# Shaping a minibinder against a Flavobacterium IPExxxVDY family protein

The target, an IPExxxVDY family protein from Flavobacterium or possibly one domain of it: MMLHKLQFDDFDEPVFHAFAIHTTIEPYRLSFFLNEKLQIHLKPNDKGFEAVFKKEIRTFTGYSYHNEDTDEIFDLVKNSQTFIETLKPAANSLFNDSIEWRSAKMYLVPEFKKADYILRIENAAQAPEELAEKIKTIPTTTFVQLLNVDELKSKNNLIFY

The starting binder, 63 residues long: GREETIRRLEETIDVLDDVWEYNYLAIKRGKLSKEEEAEARRNMELVDEIEDVLNAMLAEAKQ

Predicted starting complex, target first:
């Protein structure tokens, strides 16, 4: 088995903050408020945001902005999304020619299922407390919480490429 | 026992899923040499092959 030969100790993991946002605001409106409050330019990310669940790759939708002068990256992603799955038919079933479909609701950060959005900020120029205070000024009932990323079992879901 | 066998198989599959993910993310980071990427992909293939066997054993144990 060659599994132990592969060691990537020289990889630099990105340094980022992650905020859980609870709000009734739609994604496009939240992105406009964040652009105003943080003075950034979030726009839809056509590539999407990949996360791995038991060897299954799920692509979440959201918004992103990369400030090329500062190398700050802002990612706004819905914390949950419903995906369509095909059910694998039983190999010994008399009716192998049927394919069933179902939906599965998946969470980017399942430790915080009440959060509607995750805002991820890589290489942030501002302290996380300062960023949180600006996000709290978004009108409507918006709750924001800084996540302790190092304690999340789902931390890998927040590493985007 | 049968129930313990099922539990151990499921735990092993979970560990292998983590190994698969580690190698997948290493590839996605884009900082691997060609040789390292080939090793990561082979590790993912090995996980798939081992899990196929374990899932067959799990299906038999659950009958």
């Amino acid at each position: 088995m060659m599994l132990h030969k592969l060691q990537f100790d020289d990889f630099d993991e990105p340094v980022f903050h992650a905020f859980a946002i609870h709000t009734t605001i739609e994604p496009y409106r939240l992105s406009f408020f964040l652009n105003e409050k943080l003075q950034i330019h979030l726009k839809p990310n056509d590539k999407g945001f990949e996360a791995v669940f038991k060897k299954e790759i799920r692509t979440f939708t959201g918004y992103s902005y990369h400030n090329e002068d500062t190398d700050e990256i802002f990612d706004l992603v819905k914390n949950s999304q419903t995906f369509i799955e095909t059910l694998k038919p039983a190999a010994n079933s008399l009716f192998n020619d049927s394919i069933e479909w179902r939906s599965a609701k998946m969470y980017l950060v399942p430790e915080f299922k009440k959060a509607d959005y995750i805002l991820r900020i890589e290489n942030a120029a501002q302290a996380p407390e300062e960023l949180a205070e600006k996000i709290k000024t978004i009108p409507t009932t918006t709750f924001v919480q800084l996540l302790n990323v190092d304690e999340l079992k789902s931390k890998n879901n927040l590493i985007f490429y | 026992g049968r129930e313990e066998t099922i539990r151990r198989l499921e735990e092993t599959i979970d560990v292998l899923d983590d190994v698969w993910e580690y190698n997948y993310l290493a590839i996605k980071r884009g900082k691997l040499s060609k040789e390292e990427e080939a090793e990561a992909r082979r590790n993912m293939e090995l996980v798939d092959e081992i899990e196929d066997v374990l899932n067959a054993m799990l299906a038999e144990a659950k009958q």

At the outset, the binder's first helix lies against the target's Glu50, Val52, Lys54, Lys55, Ile57, Asn156 and Tyr161. Its second helix also reaches target Lys55, and both helices meet the target's N-terminal loop around Phe8. All structures and binding outcomes here are computed, and none has been tested by experiment.

## The two helices and the target's loops

### Step 1

Problem: What does E39D, in the binder's second helix, do to the starting design?

Solution: Predicted binding is essentially unchanged. Glu39 lies against target Lys5, whereas the shorter aspartate finds no lasting partner, so that contact seems to matter little. The starting design stays.

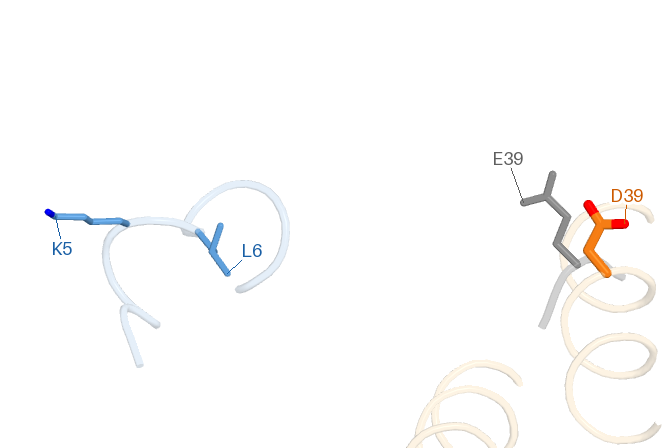
E39D near target Lys5 and Leu6, with the old side chain gray, the new one orange and target residues blue. These views use one predicted model apiece and draw its polar contacts as dashes; the discussion ignores those that don't recur across predictions.

### Step 2

Problem: What follows when D17Y, D18Y and E21T replace three acids on the first helix?

Solution: Predicted binding is improved, and this becomes the best design so far. Asp17 touches target Lys54; Tyr17 spans both Lys54 and Lys55, as a flat ring can along lysine's hydrocarbon stem. Asp18 has no steady partner, but Tyr18 meets target Asn156 and forms a backbone hydrogen bond with it. Thr21 keeps the contact with target Val52 and adds Asn156.

The binder also shifts. Its Tyr22 gains target Phe11 and Glu13, and its Leu25 gains Ile159, while its Tyr24 and Lys28 lose their polar links to Glu50. No single substitution can take the credit.

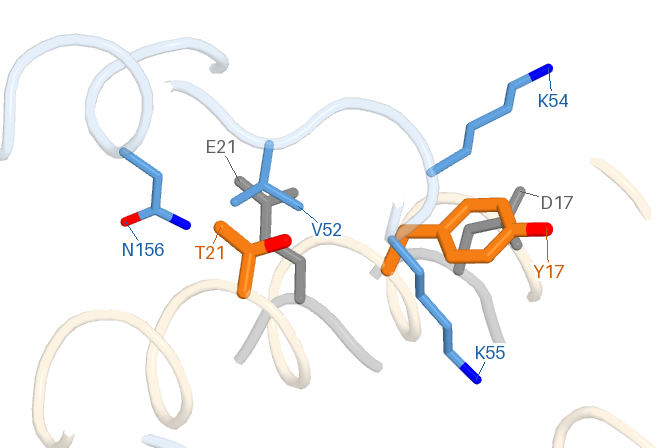
E21T and D17Y with target Val52, Lys54, Lys55 and Asn156.

### Step 3

Problem: With those three carried forward, how does N23L on the first helix fare?

Solution: It reduces predicted binding. Asn23 only grazes target Phe11, and leucine makes fuller contact, but binder Glu36 and Ala40 lose that ring and binder Tyr22 loses target Glu13. A new salt bridge from binder Lys31 to target Asp12 apparently cannot compensate.

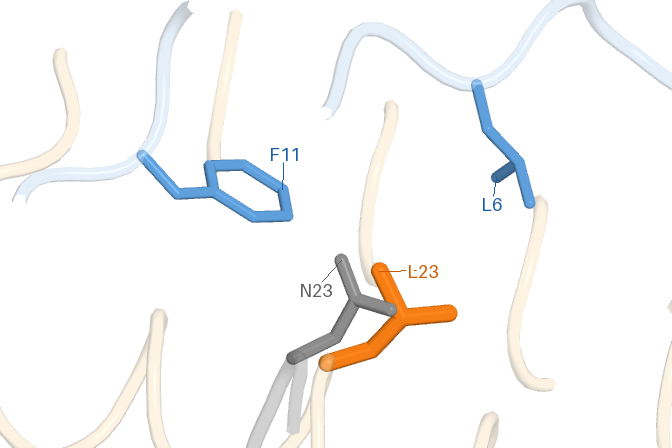
N23L beside target Leu6 and Phe11.

## Along the first helix

### Step 4

Problem: What happens with Y18S and Y24P in the helix and L32I in the following loop?

Solution: Predicted binding is greatly reduced, and the complex cannot be modelled reliably. Three interface residues change at once: Tyr18 at target Asn156, Tyr24 at Val52 and Ile57, and Leu32 at Phe11. Proline tends to break helices, which makes it a suspect, though its effect is not isolated.

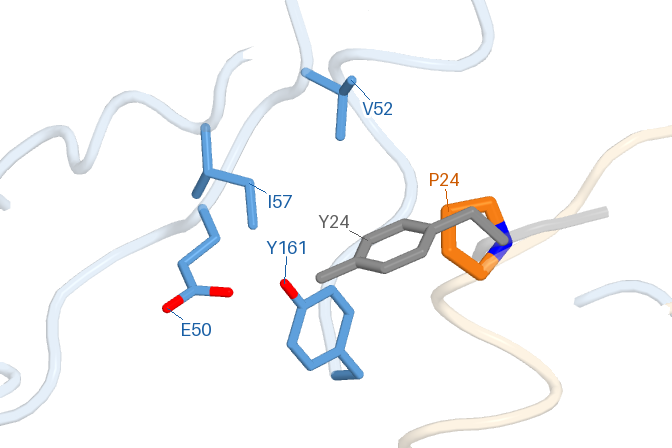
Y24P laid onto the earlier pose, with target Glu50, Val52, Ile57 and Tyr161.

### Step 5

Problem: How does the binder respond to L25G together with D48E?

Solution: The pair sharply reduces predicted binding, leaving the binder's placement uncertain. Leu25 sits among target Asn156, Ile159 and Tyr161, while Asp48 pairs with target Lys55. Glutamate preserves the charge, so glycine, which has no side chain and destabilizes helices, seems the likelier cause.

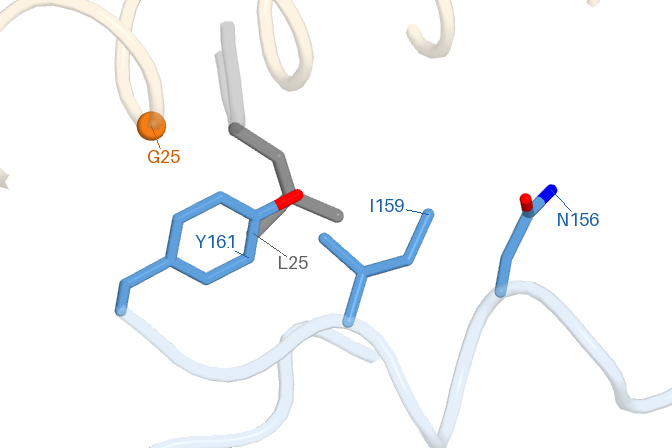
L25G with target Asn156, Ile159 and Tyr161.

### Step 6

Problem: Lys28 lies near the end of the first helix; what does K28Y do?

Solution: Predicted binding is much reduced. Lys28 rests against target Tyr161, where a second ring might seem able to stack, yet no trustworthy arrangement emerges. The lysine's charge or flexibility may matter.

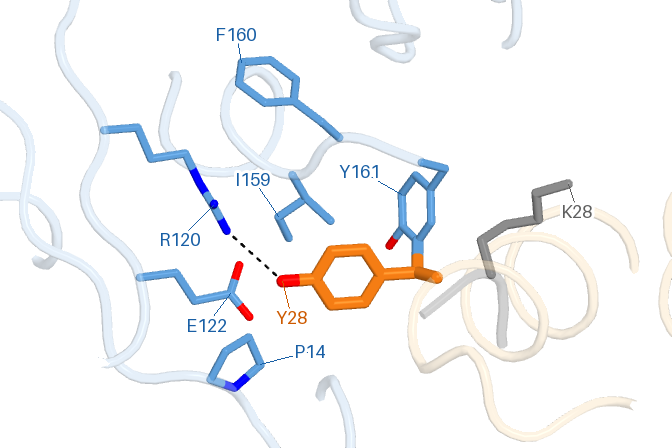
K28Y with target Pro14, Arg120, Glu122, Ile159, Phe160 and Tyr161.

### Step 7

Problem: What is the combined effect of Y18R, L25W and E39A?

Solution: Predicted binding is strongly reduced, and the binder moves. Arg18 loses Tyr18's hold on target Asn156. Trp25 touches target Glu50, Val52 and Tyr161, giving up Leu25's contacts with Asn156 and Ile159. Binder Thr21 loses Asn156 too. Ala39 removes a negative charge near target Asp9, but letting go of Asn156 plausibly outweighs that relief.

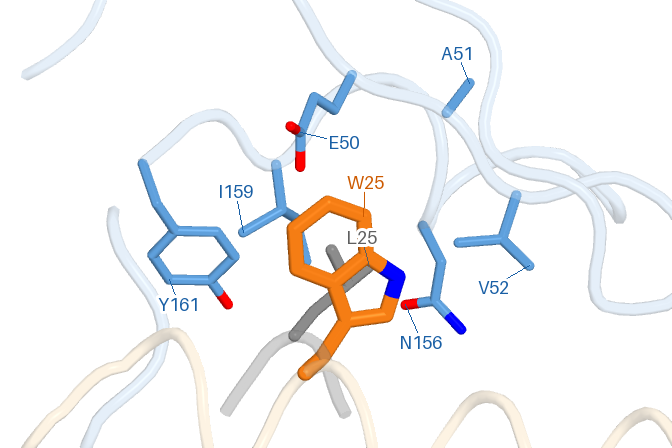
L25W among target Glu50, Ala51, Val52, Asn156, Ile159 and Tyr161.

### Step 8

Problem: What does N23D, which changes charge but hardly shape, do?

Solution: It greatly reduces predicted binding. Asn23's faint touch on target Phe11 disappears, and binder Glu36 and Ala40 lose the ring, as with leucine. Asparagine may help Phe11 settle against the second helix, and an acid is probably unwelcome beside this acidic target loop.

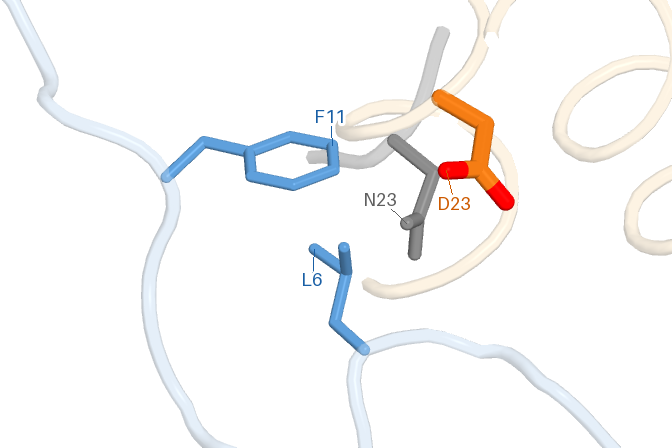
N23D beside target Leu6 and Phe11.

### Step 9

Problem: How does W20D, midway along the helix, turn out?

Solution: Predicted binding is severely reduced, with no dependable model of the complex. Trp20 covers target Val52 and Lys55. Aspartate could in principle pair with the lysine, but it cannot supply a broad nonpolar surface, which is probably what this spot needs.

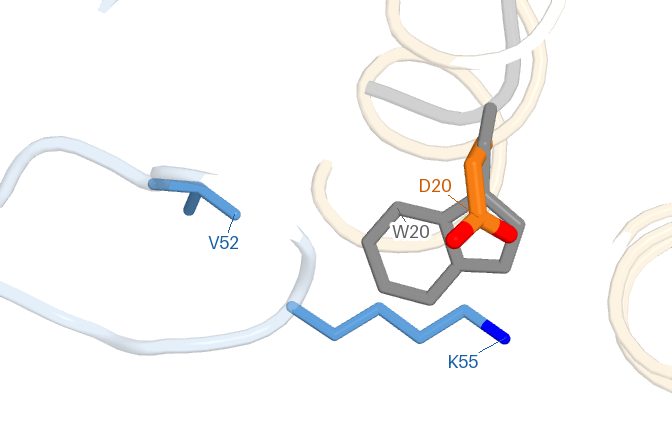
W20D with target Val52 and Lys55.

### Step 10

Problem: What comes of Y17L, L25Q and V47A together?

Solution: Predicted binding is again far reduced, and the binder finds no convincing position. It gives up Tyr17's ring at target Lys54 and Lys55, and Leu25 at Asn156, Ile159 and Tyr161. Binder Val47 has no steady target contact but might support the fold. The three effects cannot be separated.

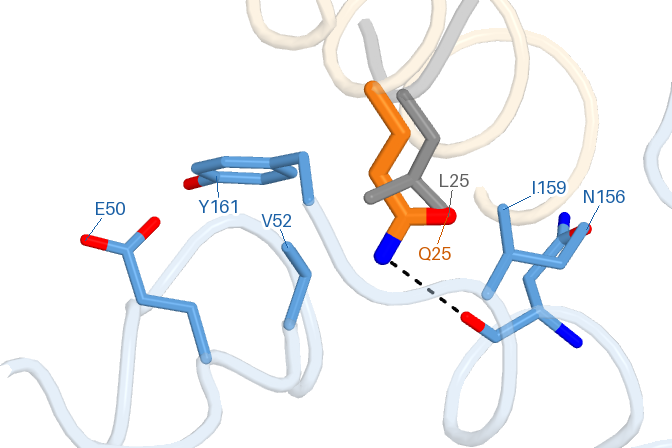
L25Q with target Glu50, Val52, Asn156, Ile159 and Tyr161.

### Step 11

Problem: What does Y17Q do by itself?

Solution: It reduces predicted binding by a wide margin. Glutamine still touches target Lys54 but loses Lys55. This lone substitution suggests that tyrosine's value lies in covering both lysines.

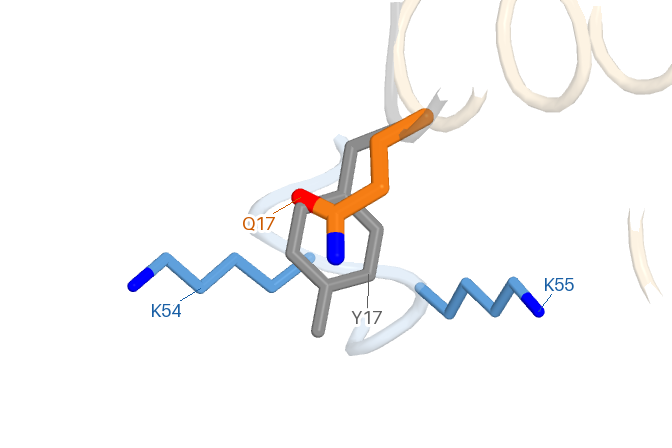
Y17Q with target Lys54 and Lys55.

### Step 12

Problem: How does a small polar residue, through K28S, compare with lysine?

Solution: Predicted binding is heavily reduced. Serine still touches target Tyr161, and binder Arg29 joins it there, while binder Tyr22 loses target Glu13 and Ala40 loses Phe11. The local contacts do not explain the drop. Both serine and tyrosine remove a positive charge, which may be the common cause.

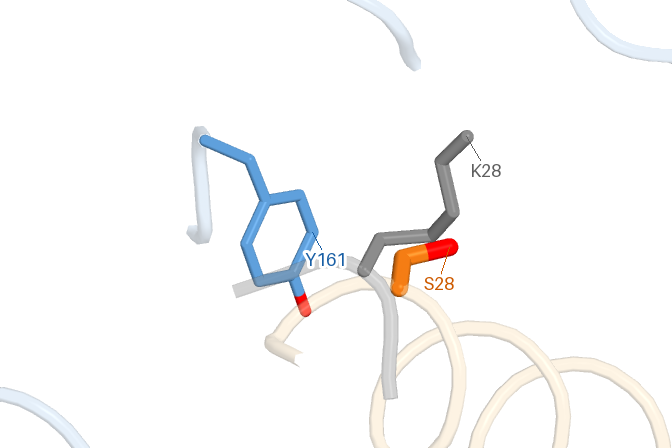
K28S beside target Tyr161.

## The second helix

### Step 13

Problem: What do the neighbouring substitutions E39Q and A40V do?

Solution: Together they greatly reduce predicted binding. Gln39 removes the like charge near target Asp9, but Val40 loses Ala40's contact with target Phe11, and binder Tyr22 loses Glu13. A branched side chain may leave too little room for the ring.

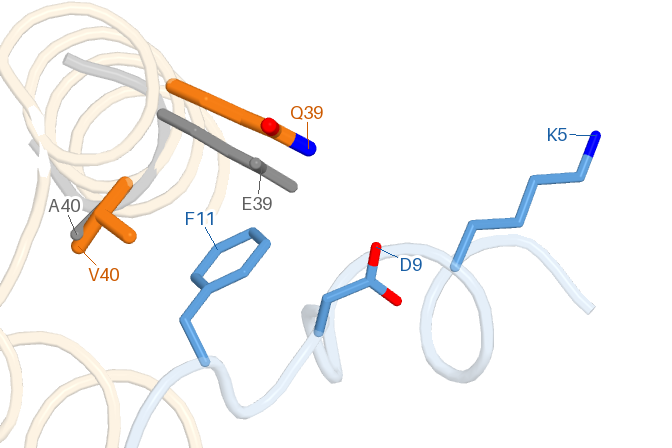
E39Q and A40V with target Lys5, Asp9 and Phe11.

### Step 14

Problem: And what if E39Q is paired with E51L?

Solution: Predicted binding is improved, giving a new best design so far. Neutral Gln39 just brushes target Asp9, presumably easing repulsion. Leu51 gives up Glu51's salt bridge to target Lys55, and binder Tyr24 loses Ile57, so the gain is not explained by added contacts. Neither substitution is isolated, but the result points to Val40 as the trouble in step 13.

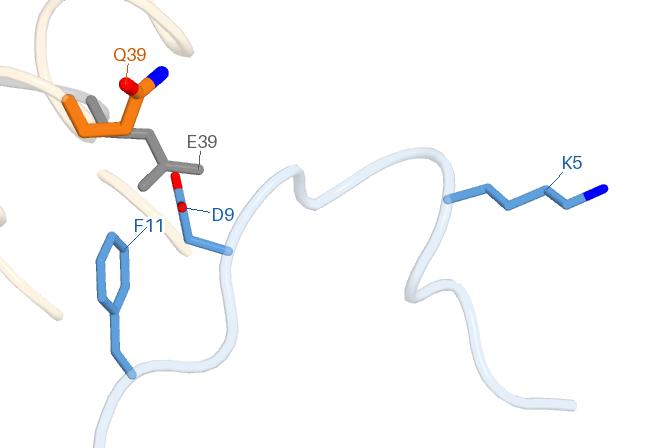
E39Q with target Lys5, Asp9 and Phe11.

## Facing the target's C-terminal stretch

### Step 15

Problem: With Gln39 and Leu51 in place, what do T21V and K28M do?

Solution: Predicted binding is drastically reduced, and the docking becomes uncertain. Thr21 touches target Val52 and Asn156, and Lys28 touches Tyr161. Both replacements roughly keep the shape while removing a hydroxyl or a charge, hinting that polarity matters at one or both positions.

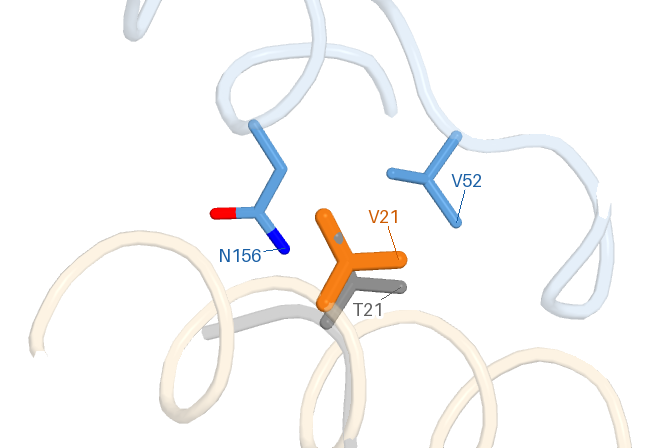
T21V laid onto the earlier pose, with target Val52 and Asn156.

### Step 16

Problem: What happens when L25K puts a charge into the interface?

Solution: It improves predicted binding and is carried forward. Like leucine, lysine lies against target Ile159 and Tyr161, but its tip also hydrogen-bonds to the backbone of target Glu50, Asn156 and Ile159. A nonpolar stem ending in an amino group appears well suited to a pocket lined with backbone oxygens.

Elsewhere, binder Tyr24 regains its hydrogen bond to target Glu50, and Tyr18 reaches Lys153. Binder Arg29 loses a hydrogen bond to the backbone of target Phe160 but escapes the like charge of Arg120.

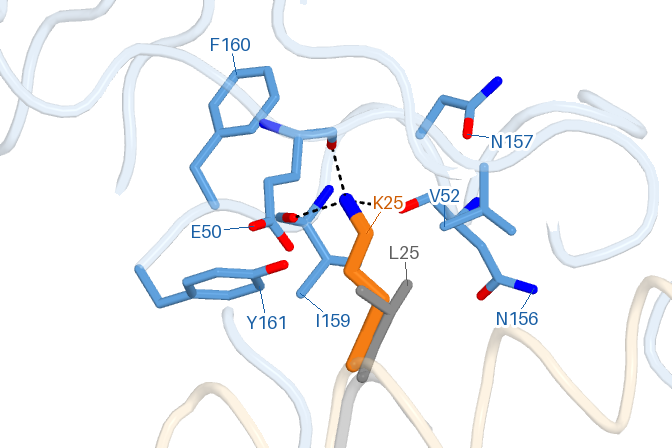
L25K among target Glu50, Val52, Asn156, Asn157, Ile159, Phe160 and Tyr161.

## The binder's loop and first helix

### Step 17

Problem: How do L32F in the loop and E36I in the second helix fare?

Solution: Predicted binding is reduced. Both positions still touch target Phe11, and Ile36 adds Phe8. However, binder Ala40 loses Phe11, Tyr22 loses close contact with target Glu13, and Arg29 leaves the backbone of target Asp12 and returns near Arg120. The added nonpolar groups seem to disturb the fit of the target's loop.

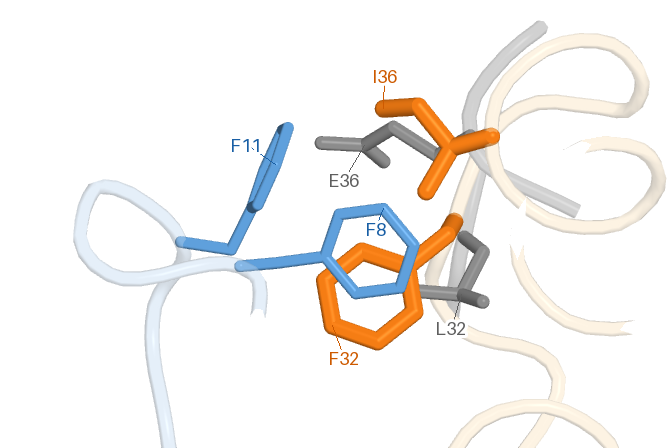
E36I and L32F with target Phe8 and Phe11.

### Step 18

Problem: What is the result of Y17D, T21E and R29K?

Solution: Predicted binding is greatly reduced, and the binder shifts. Asp17 forms a salt bridge with target Lys54 but loses Lys55, while Glu21 keeps Val52 but loses Asn156. Lys29 retains target Asp12 and Tyr161 without Arg29's reach to Pro14 and Ile159. Binder Tyr18 also leaves target Lys153 and Asn156. Further salt bridges appear, but they do not seem to replace the lost close fit.

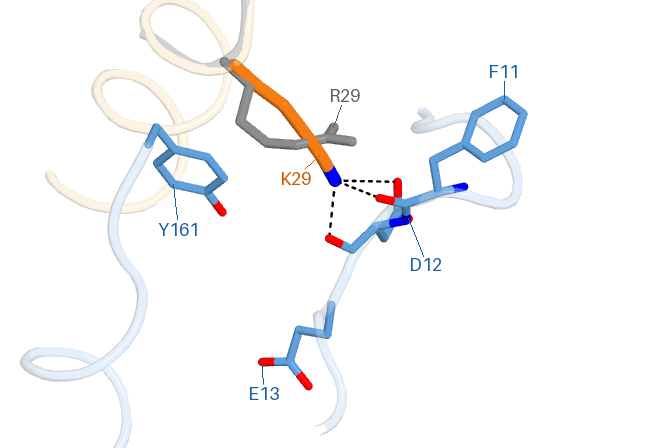
R29K with target Phe11, Asp12, Glu13 and Tyr161, the old binder laid onto the new pose.

### Step 19

Problem: What do Y18D, V19I and K25R do together?

Solution: They sharply reduce predicted binding and move the binder. Asp18 only skims target Asn156, abandoning Tyr18's contacts with His4 and Lys153. Ile19 meets target Leu6, where Val19 meets Phe8. Arg25 keeps the hydrogen bonds to the backbone of target Asn156 and Ile159 but loses Glu50 and Tyr161. Its broader tip may fit less well, though any of the three could be responsible.

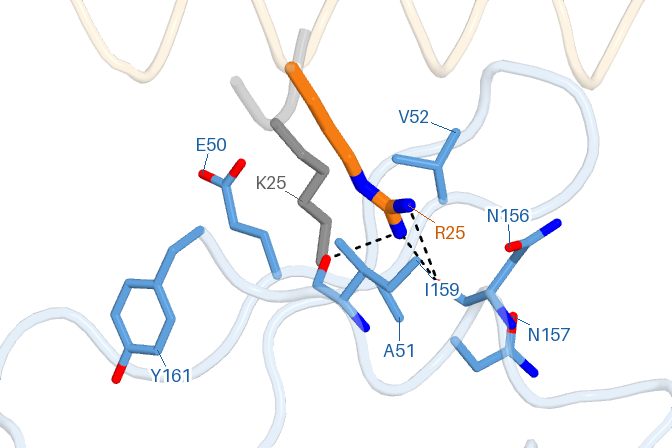
K25R with target Glu50, Ala51, Val52, Asn156, Asn157, Ile159 and Tyr161.

## The whole interface

The best design overall comes from step 16 and carries D17Y, D18Y, E21T, L25K, E39Q and E51L. Its interface is modelled with confidence, and its predicted binding is greatly improved over the start.

Its sequence: GREETIRRLEETIDVLYYVWTYNYKAIKRGKLSKEEEAQARRNMELVDEILDVLNAMLAEAKQ

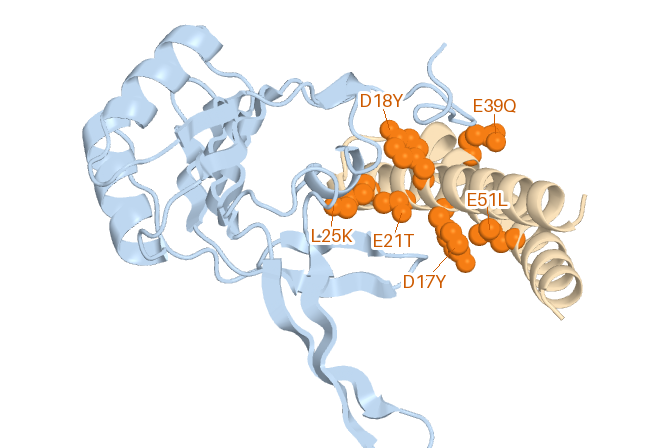
The final complex, with the target pale blue, the binder pale orange and side chains that differ from the start as orange spheres.

What does this target want? The predictions favor aromatic residues on the binder's first helix: Tyr17 across target Lys54 and Lys55, and Trp20 over Val52 and Lys55. They favor lysine at binder position 25, bonding to the target's backbone, and at 28, beside target Tyr161. Single substitutions support these four choices. Binder Tyr18 and Thr21 at target Asn156, Tyr24 at Glu50 and Val52, and Arg29 at Asp12 also carry the interface, though they are only varied in combination.

Around target Phe11, the predictions favor keeping binder Asn23, Leu32, Glu36 and a small Ala40, with a neutral residue at 39 as a tentative preference. They argue against acids at binder positions 17, 18, 20, 21 and 23, proline or glycine within the contact helix, and extra bulk around Phe11. A new contact or salt bridge is a poor trade when it costs the close fit of its neighbours.